The site on this HutD-family protein from Sphingopyxis poses a problem of fit. Much of it consists of glycine, alanine and exposed backbone, which give a partner little to grip, and charged and polar side chains lie among them.

Target sequence: MTSVRHLPAEARIARAWRNGGGVTRDVALFPEGAGDEDFLWRASIATIAADGPFSPWPGVDRALMLLHGKLTLAVGDDERDLEAGDPAQAFAGEEAVSARPCGGACIVLNLMARRGDARIMLERWTTGRLSKADQLLLLAESATTIGLNGQSINLAAEDALLLTPKEVTGLTFDHPVIVAEIFSGAEQFAQI

Starting binder, 87 residues: GEKEKKKLREILPILEETLKKNKDKAAFMLGDIKVIGEAILEQDLSEKIVLRRFGVFVGMMETFQANNKNNPKYVDKTKKVFAIINQ

Predicted complex (target, then binder):
């Protein structure tokens, strides 16, 4: 059987932000049991209920994807108006970043990778693809059936799977899936 | 202040009961609202901060209500919550 970690949304533990403006639920941490100082990468889902800055994360690269709502994201001097369905937004954790929900609370997916130890590419896939990433995190936005090596896995909305792509011989989706491809180590990465 | 905390003590059990009965996608946002309310009660906060954070709680409830205005799972419970908010 392919190594698959099921990460059901129901199992997540919600934590209120210290400033009272939101809630975060961890999706995955790598390595398991890592804290803020020693994770290589992490994924979380957050509800943003009030305008405010993000905490800085020196040495971390971030990718953010809006799952629900409308959001103005300020990254340094650049403002980015986002709606659900828009592509992931990448920025360095050192950047001055703030978010302003528009018309109500927003839900975002956050990916963080410690620079030099991991890189993440975050996008929606409409069909399955073979991948050279070291780990693959799949997130369902709606109820979705994943075909994996000839077996079916049913995901509820916001359920996730963590896979090892080298073990995958077939991957299909009956709905688009959010995919984080995670590359470990010091592999060359074209910086734009 | 204490007025907002009293309202939260009445509201949070309604949210908890509703969450026991409903496990759909909408329940995740309601769970986050409950977590915000619990944090207000658990922390030693100044009156000004309690008032501002209660405003965040109410705003999230307004978003939830708007998103679920025709959903029979939630309509009656949200009405009860807003009756308490507006006391």
């Amino acid at each position: 059987m392919t190594s698959v970690r099921h990460l059901p949304a129901e199992a997540r533990i919600a934590r209120a932000w210290r400033n009272g403006g939101g809630v975060t639920r961890d999706v995955a941490l790598f390595p398991e049991g890592a804290g803020d100082e020693d994770f290589l990468w992490r994924a979380s889902i957050a509800t943003i209920a009030a305008d405010g800055p993000f905490s800085p994360w020196p040495g971390v690269d971030r990718a953010l994807m809006l799952l629900h709502g409308k959001l103005t994201l300020a990254v340094g001097d650049d403002e980015r108006d986002l709606e659900a369905g828009d592509p992931a937004q990448a920025f360095a954790g050192e950047e001055a970043v703030s978010a302003r929900p528009c018309g109500g609370a927003c839900i975002v997916l956050n990916l963080m990778a410690r620079r030099g130890d991991a890189r993440i590419m975050l996008e929606r896939w409409t069909t399955g693809r073979l991948s050279k990433a070291d780990q693959l995190l799949l997130l369902a936005e709606s109820a979705t059936t994943i075909g994996l090596n000839g077996q079916s896995i049913n995901l509820a909305a916001e359920d996730a799977l963590l896979l090892t792509p080298k073990e995958v011989t077939g991957l299909t989706f009956d709905h688009p899936v959010i995919v984080a491809e995670i590359f470990s180590g010091a592999e060359q990465f074209a910086q734009i | 202040g204490e007025k907002e905390k009293k309202k939260l003590r009445e509201i949070l059990p309604i949210l908890e009961e509703t969450l026991k009965k409903n496990k759909d996608k909408a329940a995740f946002m309601l769970g986050d609202i409950k977590v915000i309310g619990e944090a207000i009660l658990e922390q030693d906060l100044s009156e000004k901060i309690v008032l501002r954070r209660f405003g965040v709680f109410v705003g999230m409830m307004e978003t939830f209500q708007a998103n679920n205005k025709n959903n029979p799972k939630y309509v009656d419970k949200t009405k009860k919550v807003f009756a308490i908010i507006n006391q």

The minibinder meets the site with its second and third helices. Each variant is built on the incumbent, the best design so far, and compared with it. All structures and all effects on binding are computed, not measured.

## Variant 1: position 32

The predicted affinity conferred by Asp32 to Trp trails far behind the incumbent's. On helix 2 of the binder, Asp32 forms a salt bridge with target Arg25, hydrogen-bonds to Thr47 and rests against Val23. Tryptophan yields no reliable placement of the binder, plausibly because it removes the charge and adds a bulky ring. Asp32 stays.

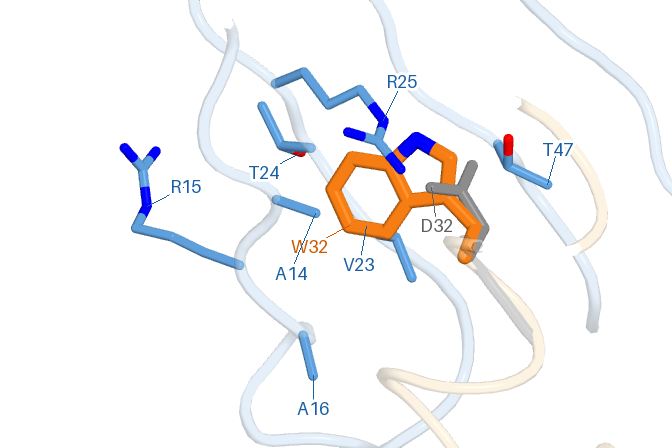
Asp32 to Trp, laid onto the earlier pose, with the old side chain gray, the new one orange and target residues, including Val23, Arg25 and Thr47, blue. Dashes in these pictures mark polar contacts in a single prediction; the discussion ignores those that don't recur across predictions.

## Variant 2: positions 32 and 53

Following Asp32 to His and Arg53 to Asn, the modelled complex is far less stable. Arg53, on helix 3, had lain along target Asn19 and Gly20, hydrogen-bonding to the Arg18 backbone. The new pose is too uncertain to assign contacts. Losing Asp32 may be explanation enough, but the replacements are not separated, and both are dropped.

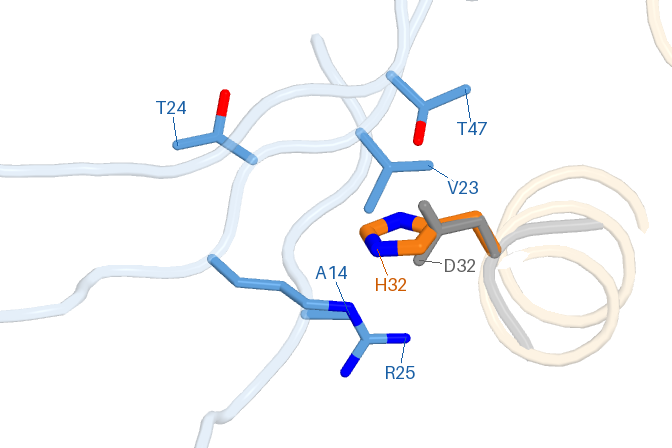
Asp32 to His, laid onto the earlier pose beside target Val23, Arg25 and Thr47.

## Variant 3: positions 53 and 56

With Arg53 to Gln and Val56 to Ile in place, the binder is predicted to outperform the incumbent. Gln53 hydrogen-bonds to the backbone of target Asn19 and stays against Gly20. Where Val56 only grazed the target, the larger Ile56 packs against Gly21, Ala49 and Ala50. Binder Thr63 also gains a hydrogen bond to the target's Ala105 backbone. Either replacement could be responsible, and both carry forward.

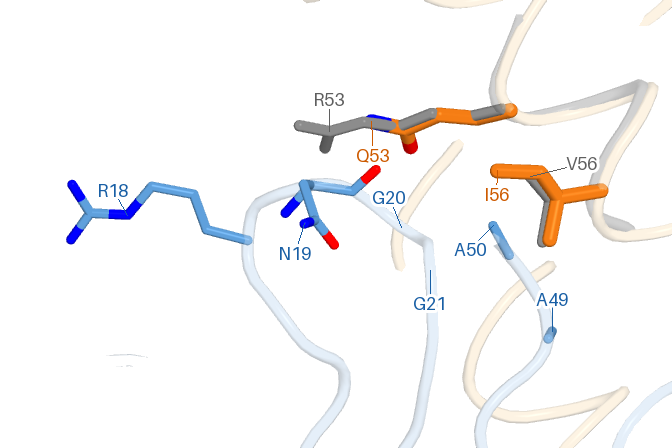
Arg53 to Gln and Val56 to Ile, with target Arg18 through Gly21, Ala49 and Ala50.

## Variant 4: positions 53 and 63

Once Gln53 to Asn and Thr63 to Ile are made, binding is expected to decrease. The shorter Asn53 scarcely reaches the target's Asn19 loop. Ile63 still meets target Gly104 but has no hydroxyl for the Ala105 backbone. Binder Lys25 and Asn67 lose hydrogen bonds too, and new packing by Phe28 and Met29 apparently does not compensate. Neither replacement is kept.

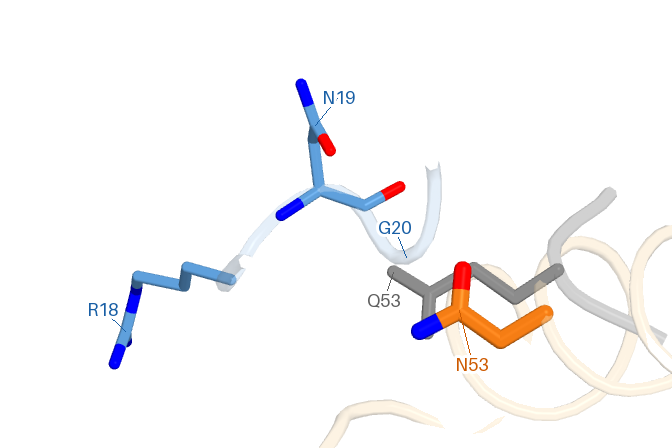
Gln53 to Asn beside target Arg18, Asn19 and Gly20.

## Variant 5: position 53

The computed affinity conferred by Gln53 to Arg falls below the incumbent's. Arginine returns to the backbone of target Arg18, while binder Lys25 and Thr63 lose their hydrogen bonds to target backbone. Since Ile56 remains, this isolates a preference for glutamine, whose neutral amide may suit the loop better than a long cation. Gln53 stays.

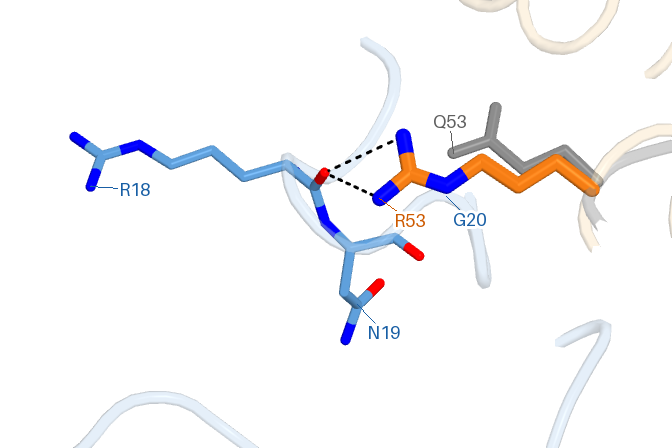
Gln53 to Arg beside target Arg18, Asn19 and Gly20.

## Variant 6: positions 28 and 39

Following Phe28 to Met and Ala39 to Ile, both on helix 2, the complex is predicted to be less stable. Met28 leaves target Ala9 for Glu141, Ala157 and Glu158. Ile39 presses on target Ala14 and Val23, whereas alanine only brushed Ala16. The binder shifts, its Lys25 losing its contacts and its Asp32 leaving target Val23. That displacement may be the cost, though neither replacement can be blamed alone. Both are dropped.

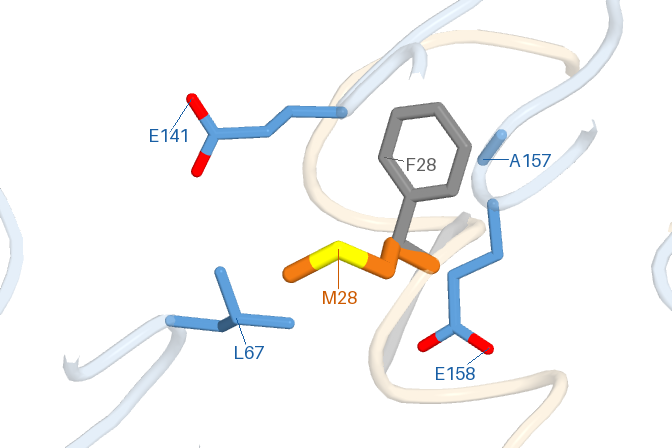
Phe28 to Met, with the old binder laid onto the new pose, near target Glu141, Ala157 and Glu158.

## Variant 7: position 28

With Phe28 to Glu in place, the binder underperforms the incumbent in the prediction. Glu28 trades contact with target Ala9 for a salt bridge to Arg25, but also sits close to the target's Glu158. Repulsion between the acids and the loss of nonpolar packing probably outweigh the new pairing. Phe28 is retained.

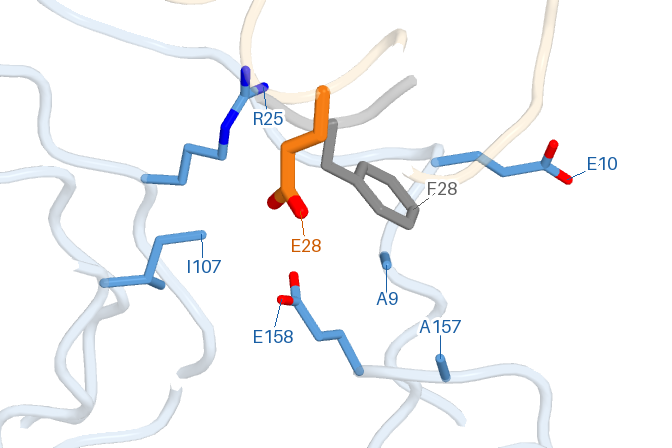
Phe28 to Glu among target Ala9, Arg25 and Glu158.

## Variant 8: position 32

Once Asp32 to Val is introduced, binding is expected to decrease sharply. Valine is near aspartate in size but can neither pair with target Arg25 nor hydrogen-bond to Thr47, and no dependable pose emerges. Excess bulk is therefore unlikely to be the whole problem at this position. Asp32 stays.

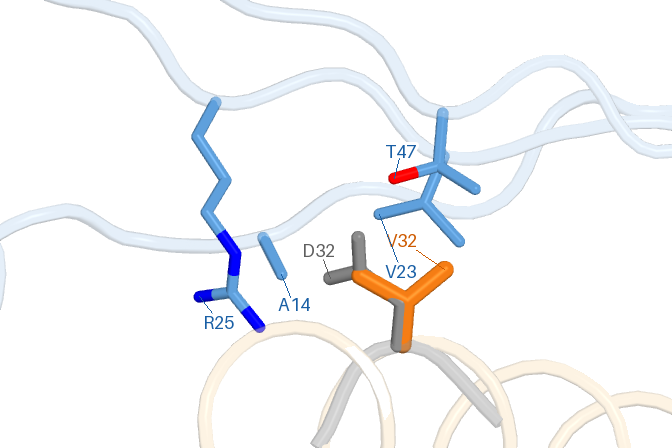
Asp32 to Val, laid onto the earlier pose beside target Val23, Arg25 and Thr47.

## Variant 9: position 25

The predicted affinity conferred by Lys25 to Arg roughly equals the incumbent's. On helix 2, the lysine hydrogen-bonds to the backbone of target Glu141 and lies against Ala157. Arginine keeps Ala157 but bonds to target His68, which loses its bond to binder Asn67. The exchange looks about even, and Lys25 remains.

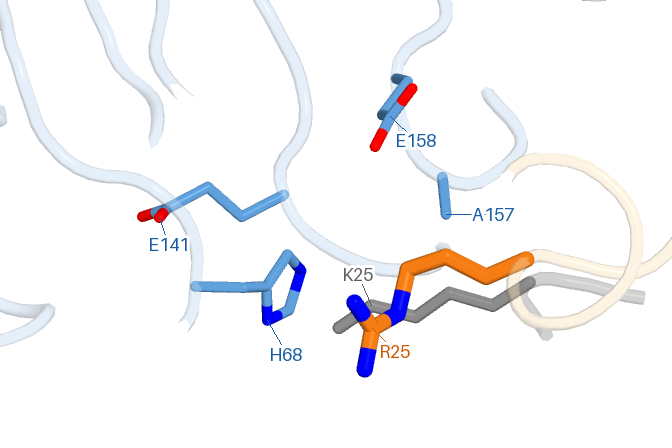
Binder Lys25 to Arg near target His68, Glu141 and Ala157.

## Variant 10: position 56

Following Ile56 to Thr, the modelled complex is less stable. Isoleucine covers target Gly21, Ala49 and Ala50, while the smaller, more polar threonine makes only glancing contact. Binder Gln53 also loses its bond to the target's Asn19 backbone. Such small target residues seem to need a partner that supplies the nonpolar bulk, and Ile56 stays.

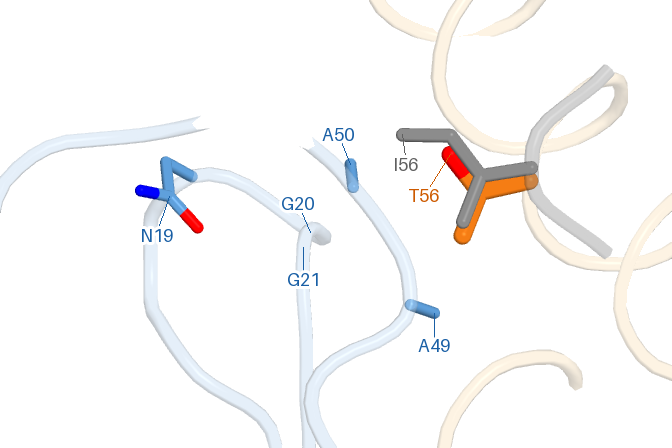
Ile56 to Thr facing target Gly20, Gly21, Ala49 and Ala50.

## Variant 11: position 28

With Phe28 to Leu in place, the binder is predicted to outperform the incumbent. Leucine keeps the contact with target Ala9 and adds packing against Glu158 without bringing a charge. Binder Met29 picks up target Thr47, although binder Thr63 loses its hydrogen bond. A branched aliphatic chain may fit here better than a flat ring. Leu28 carries forward.

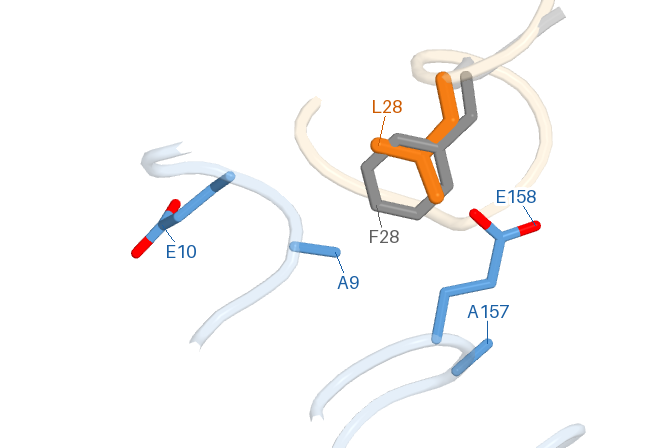
Phe28 to Leu near target Ala9, Ala157 and Glu158.

## Variant 12: position 28

Once Leu28 to Val is made, binding is expected to decrease. Valine, one carbon shorter, loses target Ala9 and Glu158 and merely skims Arg25. Binder Lys25 loses its contacts, and binder Ile36 comes away from target Gly22. Nonpolar character seems insufficient without reach, and Leu28 stays.

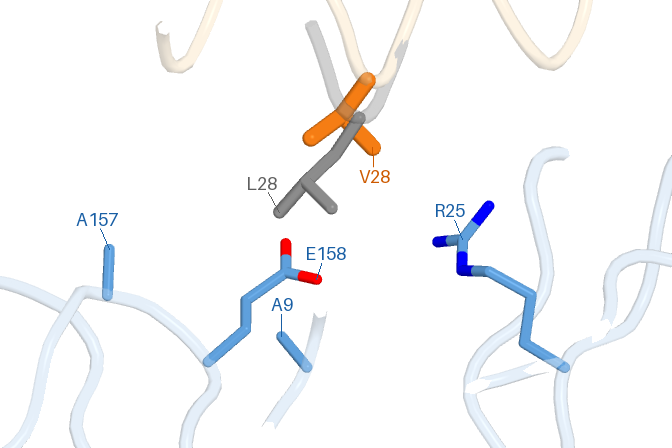
Leu28 to Val among target Ala9, Arg25 and Glu158.

## Variant 13: position 67

The computed affinity conferred by Asn67 to Asp exceeds the incumbent's. On helix 3, Asn67 makes only marginal contact with target His68 in the incumbent, whereas aspartate forms a hydrogen bond. A carboxylate is a strong acceptor, and would also attract the histidine if it is protonated. Binder Thr63 regains its bond to target Ala105, while binder Met29 leaves target Thr47. Asp67 carries forward.

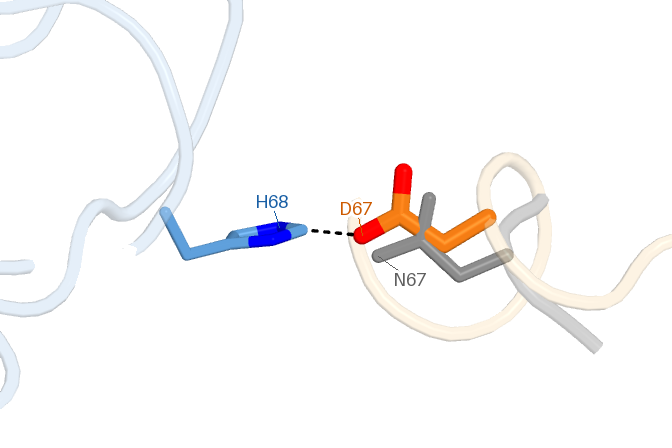
Asn67 to Asp beside target His68.

## Variant 14: position 67

Following Asp67 to Gln, the complex is predicted to be less stable. Glutamine still hydrogen-bonds to target His68 and even packs against it, while binder Met29 loses target Ile107. A hydrogen bond alone thus seems not to explain aspartate's advantage, which may lie in its charge or shorter length. Asp67 stays.

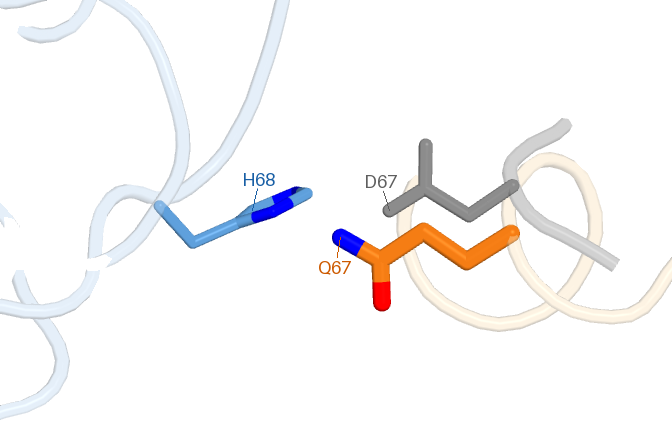
Asp67 to Gln beside target His68.

## Variant 15: position 36

With Ile36 to Ala in place, the binder is predicted to outperform the incumbent by a wide margin. On helix 2, isoleucine packed against target Gly22 and Val23, while alanine hardly meets Ala16 and Val23. However, binder Asp32 gains packing against target Arg25, as does binder Thr63 against target Ala105. The larger side chain may have propped the binder away from closer contact elsewhere. Ala36 carries forward.

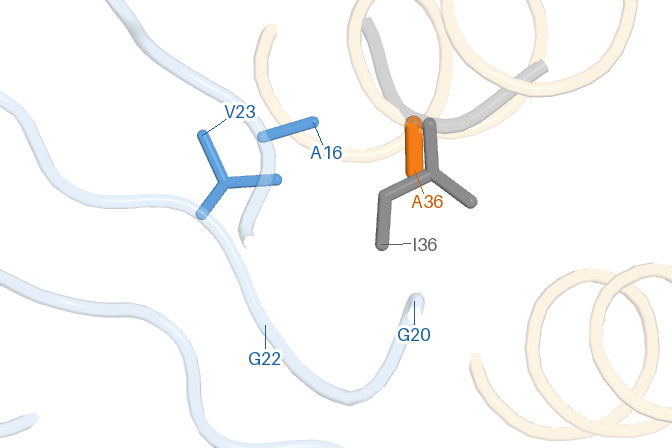
Ile36 to Ala facing target Ala16, Gly22 and Val23.

## Variant 16: position 32

Once Asp32 to Asn is introduced, binding is expected to fall far below the incumbent's. Aspartate engages target Val23, Arg25 and Thr47, while asparagine leaves the binder without a convincing pose. Because the amide preserves size and can still hydrogen-bond, this is the clearest sign that the negative charge matters. Asp32 stays.

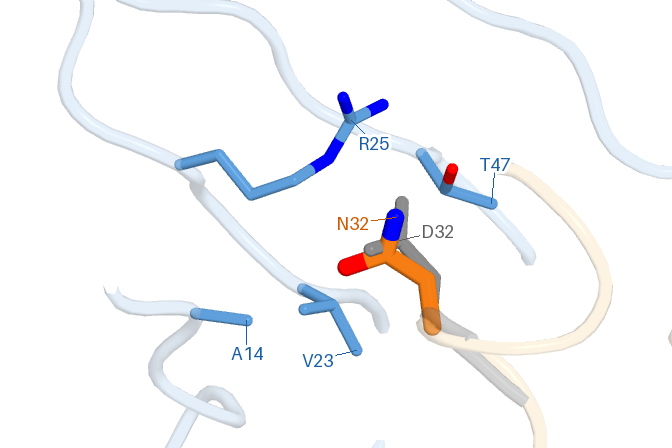
Asp32 to Asn, laid onto the earlier pose beside target Val23, Arg25 and Thr47.

## Variant 17: position 51

The predicted affinity conferred by Leu51 to Gln is about level with the incumbent's. Neither side chain makes lasting contact with the target from this spot on helix 3, which probably explains the indifference to polarity. Leu51 remains.

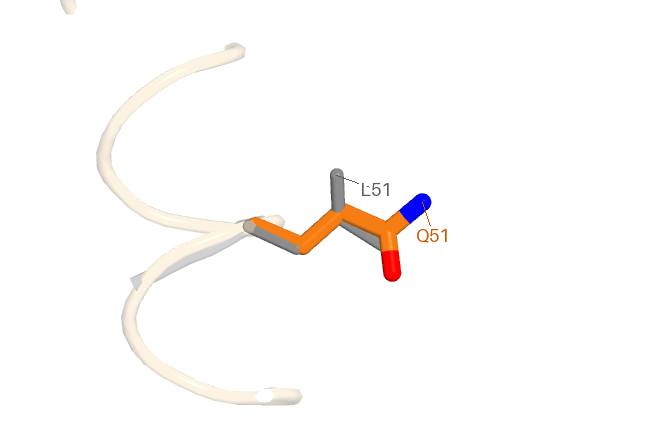
Leu51 to Gln, with no target residue near enough to be drawn.

## Variant 18: position 67

Following Asp67 to Lys, the modelled complex is less stable. Lysine lies against target His68 without the hydrogen bond, and binder Val35 loses contact with target Val23. The result fits the inference that this histidine prefers a short, negatively charged acceptor. Asp67 stays.

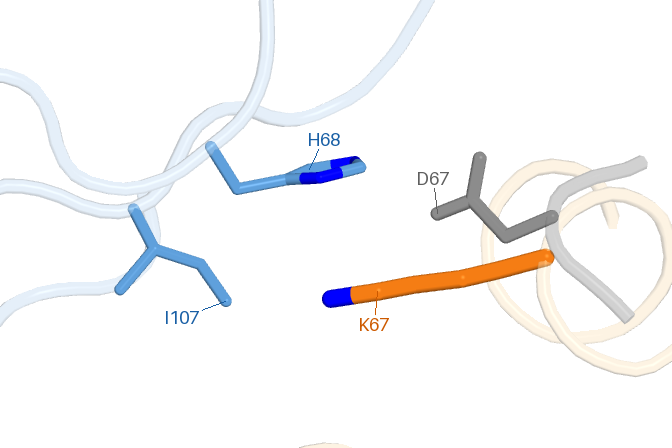
Asp67 to Lys near target His68 and Ile107.

## The best design and what the target wants

Variant 15 is the best overall, with predicted binding far stronger than the starting design's. It combines Phe28 to Leu, Ile36 to Ala, Arg53 to Gln, Val56 to Ile and Asn67 to Asp.

Final sequence: GEKEKKKLREILPILEETLKKNKDKAALMLGDIKVAGEAILEQDLSEKIVLRQFGIFVGMMETFQADNKNNPKYVDKTKKVFAIINQ

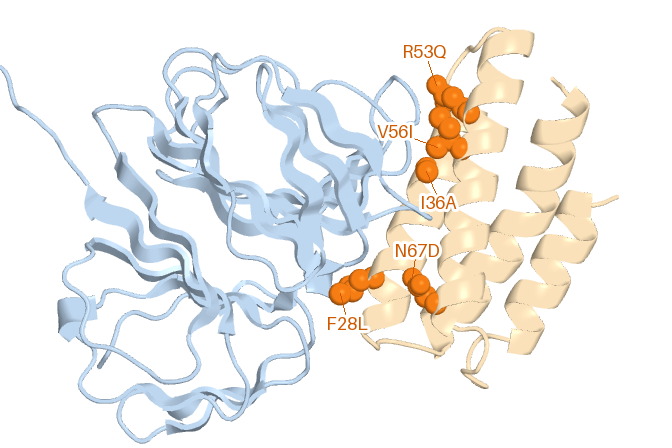
The whole final complex, with the target pale blue, the binder pale orange and side chains that differ from the start as orange spheres.

Above all, the predictions favor aspartate at binder position 32, paired with target Arg25 and hydrogen-bonded to Thr47. Every variant lacking it fares far worse. Along the rest of helix 2, they favor carefully sized nonpolar side chains. Leucine at 28 reaches target Ala9 and Glu158 and is preferred to a ring, a shorter branch or an acid. Alanine at 36 is much preferred to isoleucine despite touching less. Binder Val35, never varied, covers target Ala14 through Ala16 and Val23, and binder position 25 accepts lysine or arginine.

On helix 3, the predictions favor glutamine at 53 along the target's glycine-rich loop. Its backbone partner is Arg18 in the final model and Asn19 in some earlier ones, so overall fit may matter more than one particular bond. They also favor isoleucine at 56 over the target's glycines and alanines, and aspartate at 67, rather than an amide or lysine, facing target His68. Binder Met60 rests on target Ala49 and binder Thr63 bonds to the target's Ala105 backbone, though neither is tested alone.

The changes to avoid, by these predictions, are removing the charge at 32, placing an acid beside target Glu158, shortening Leu28 or Ile56, and restoring bulk at 36.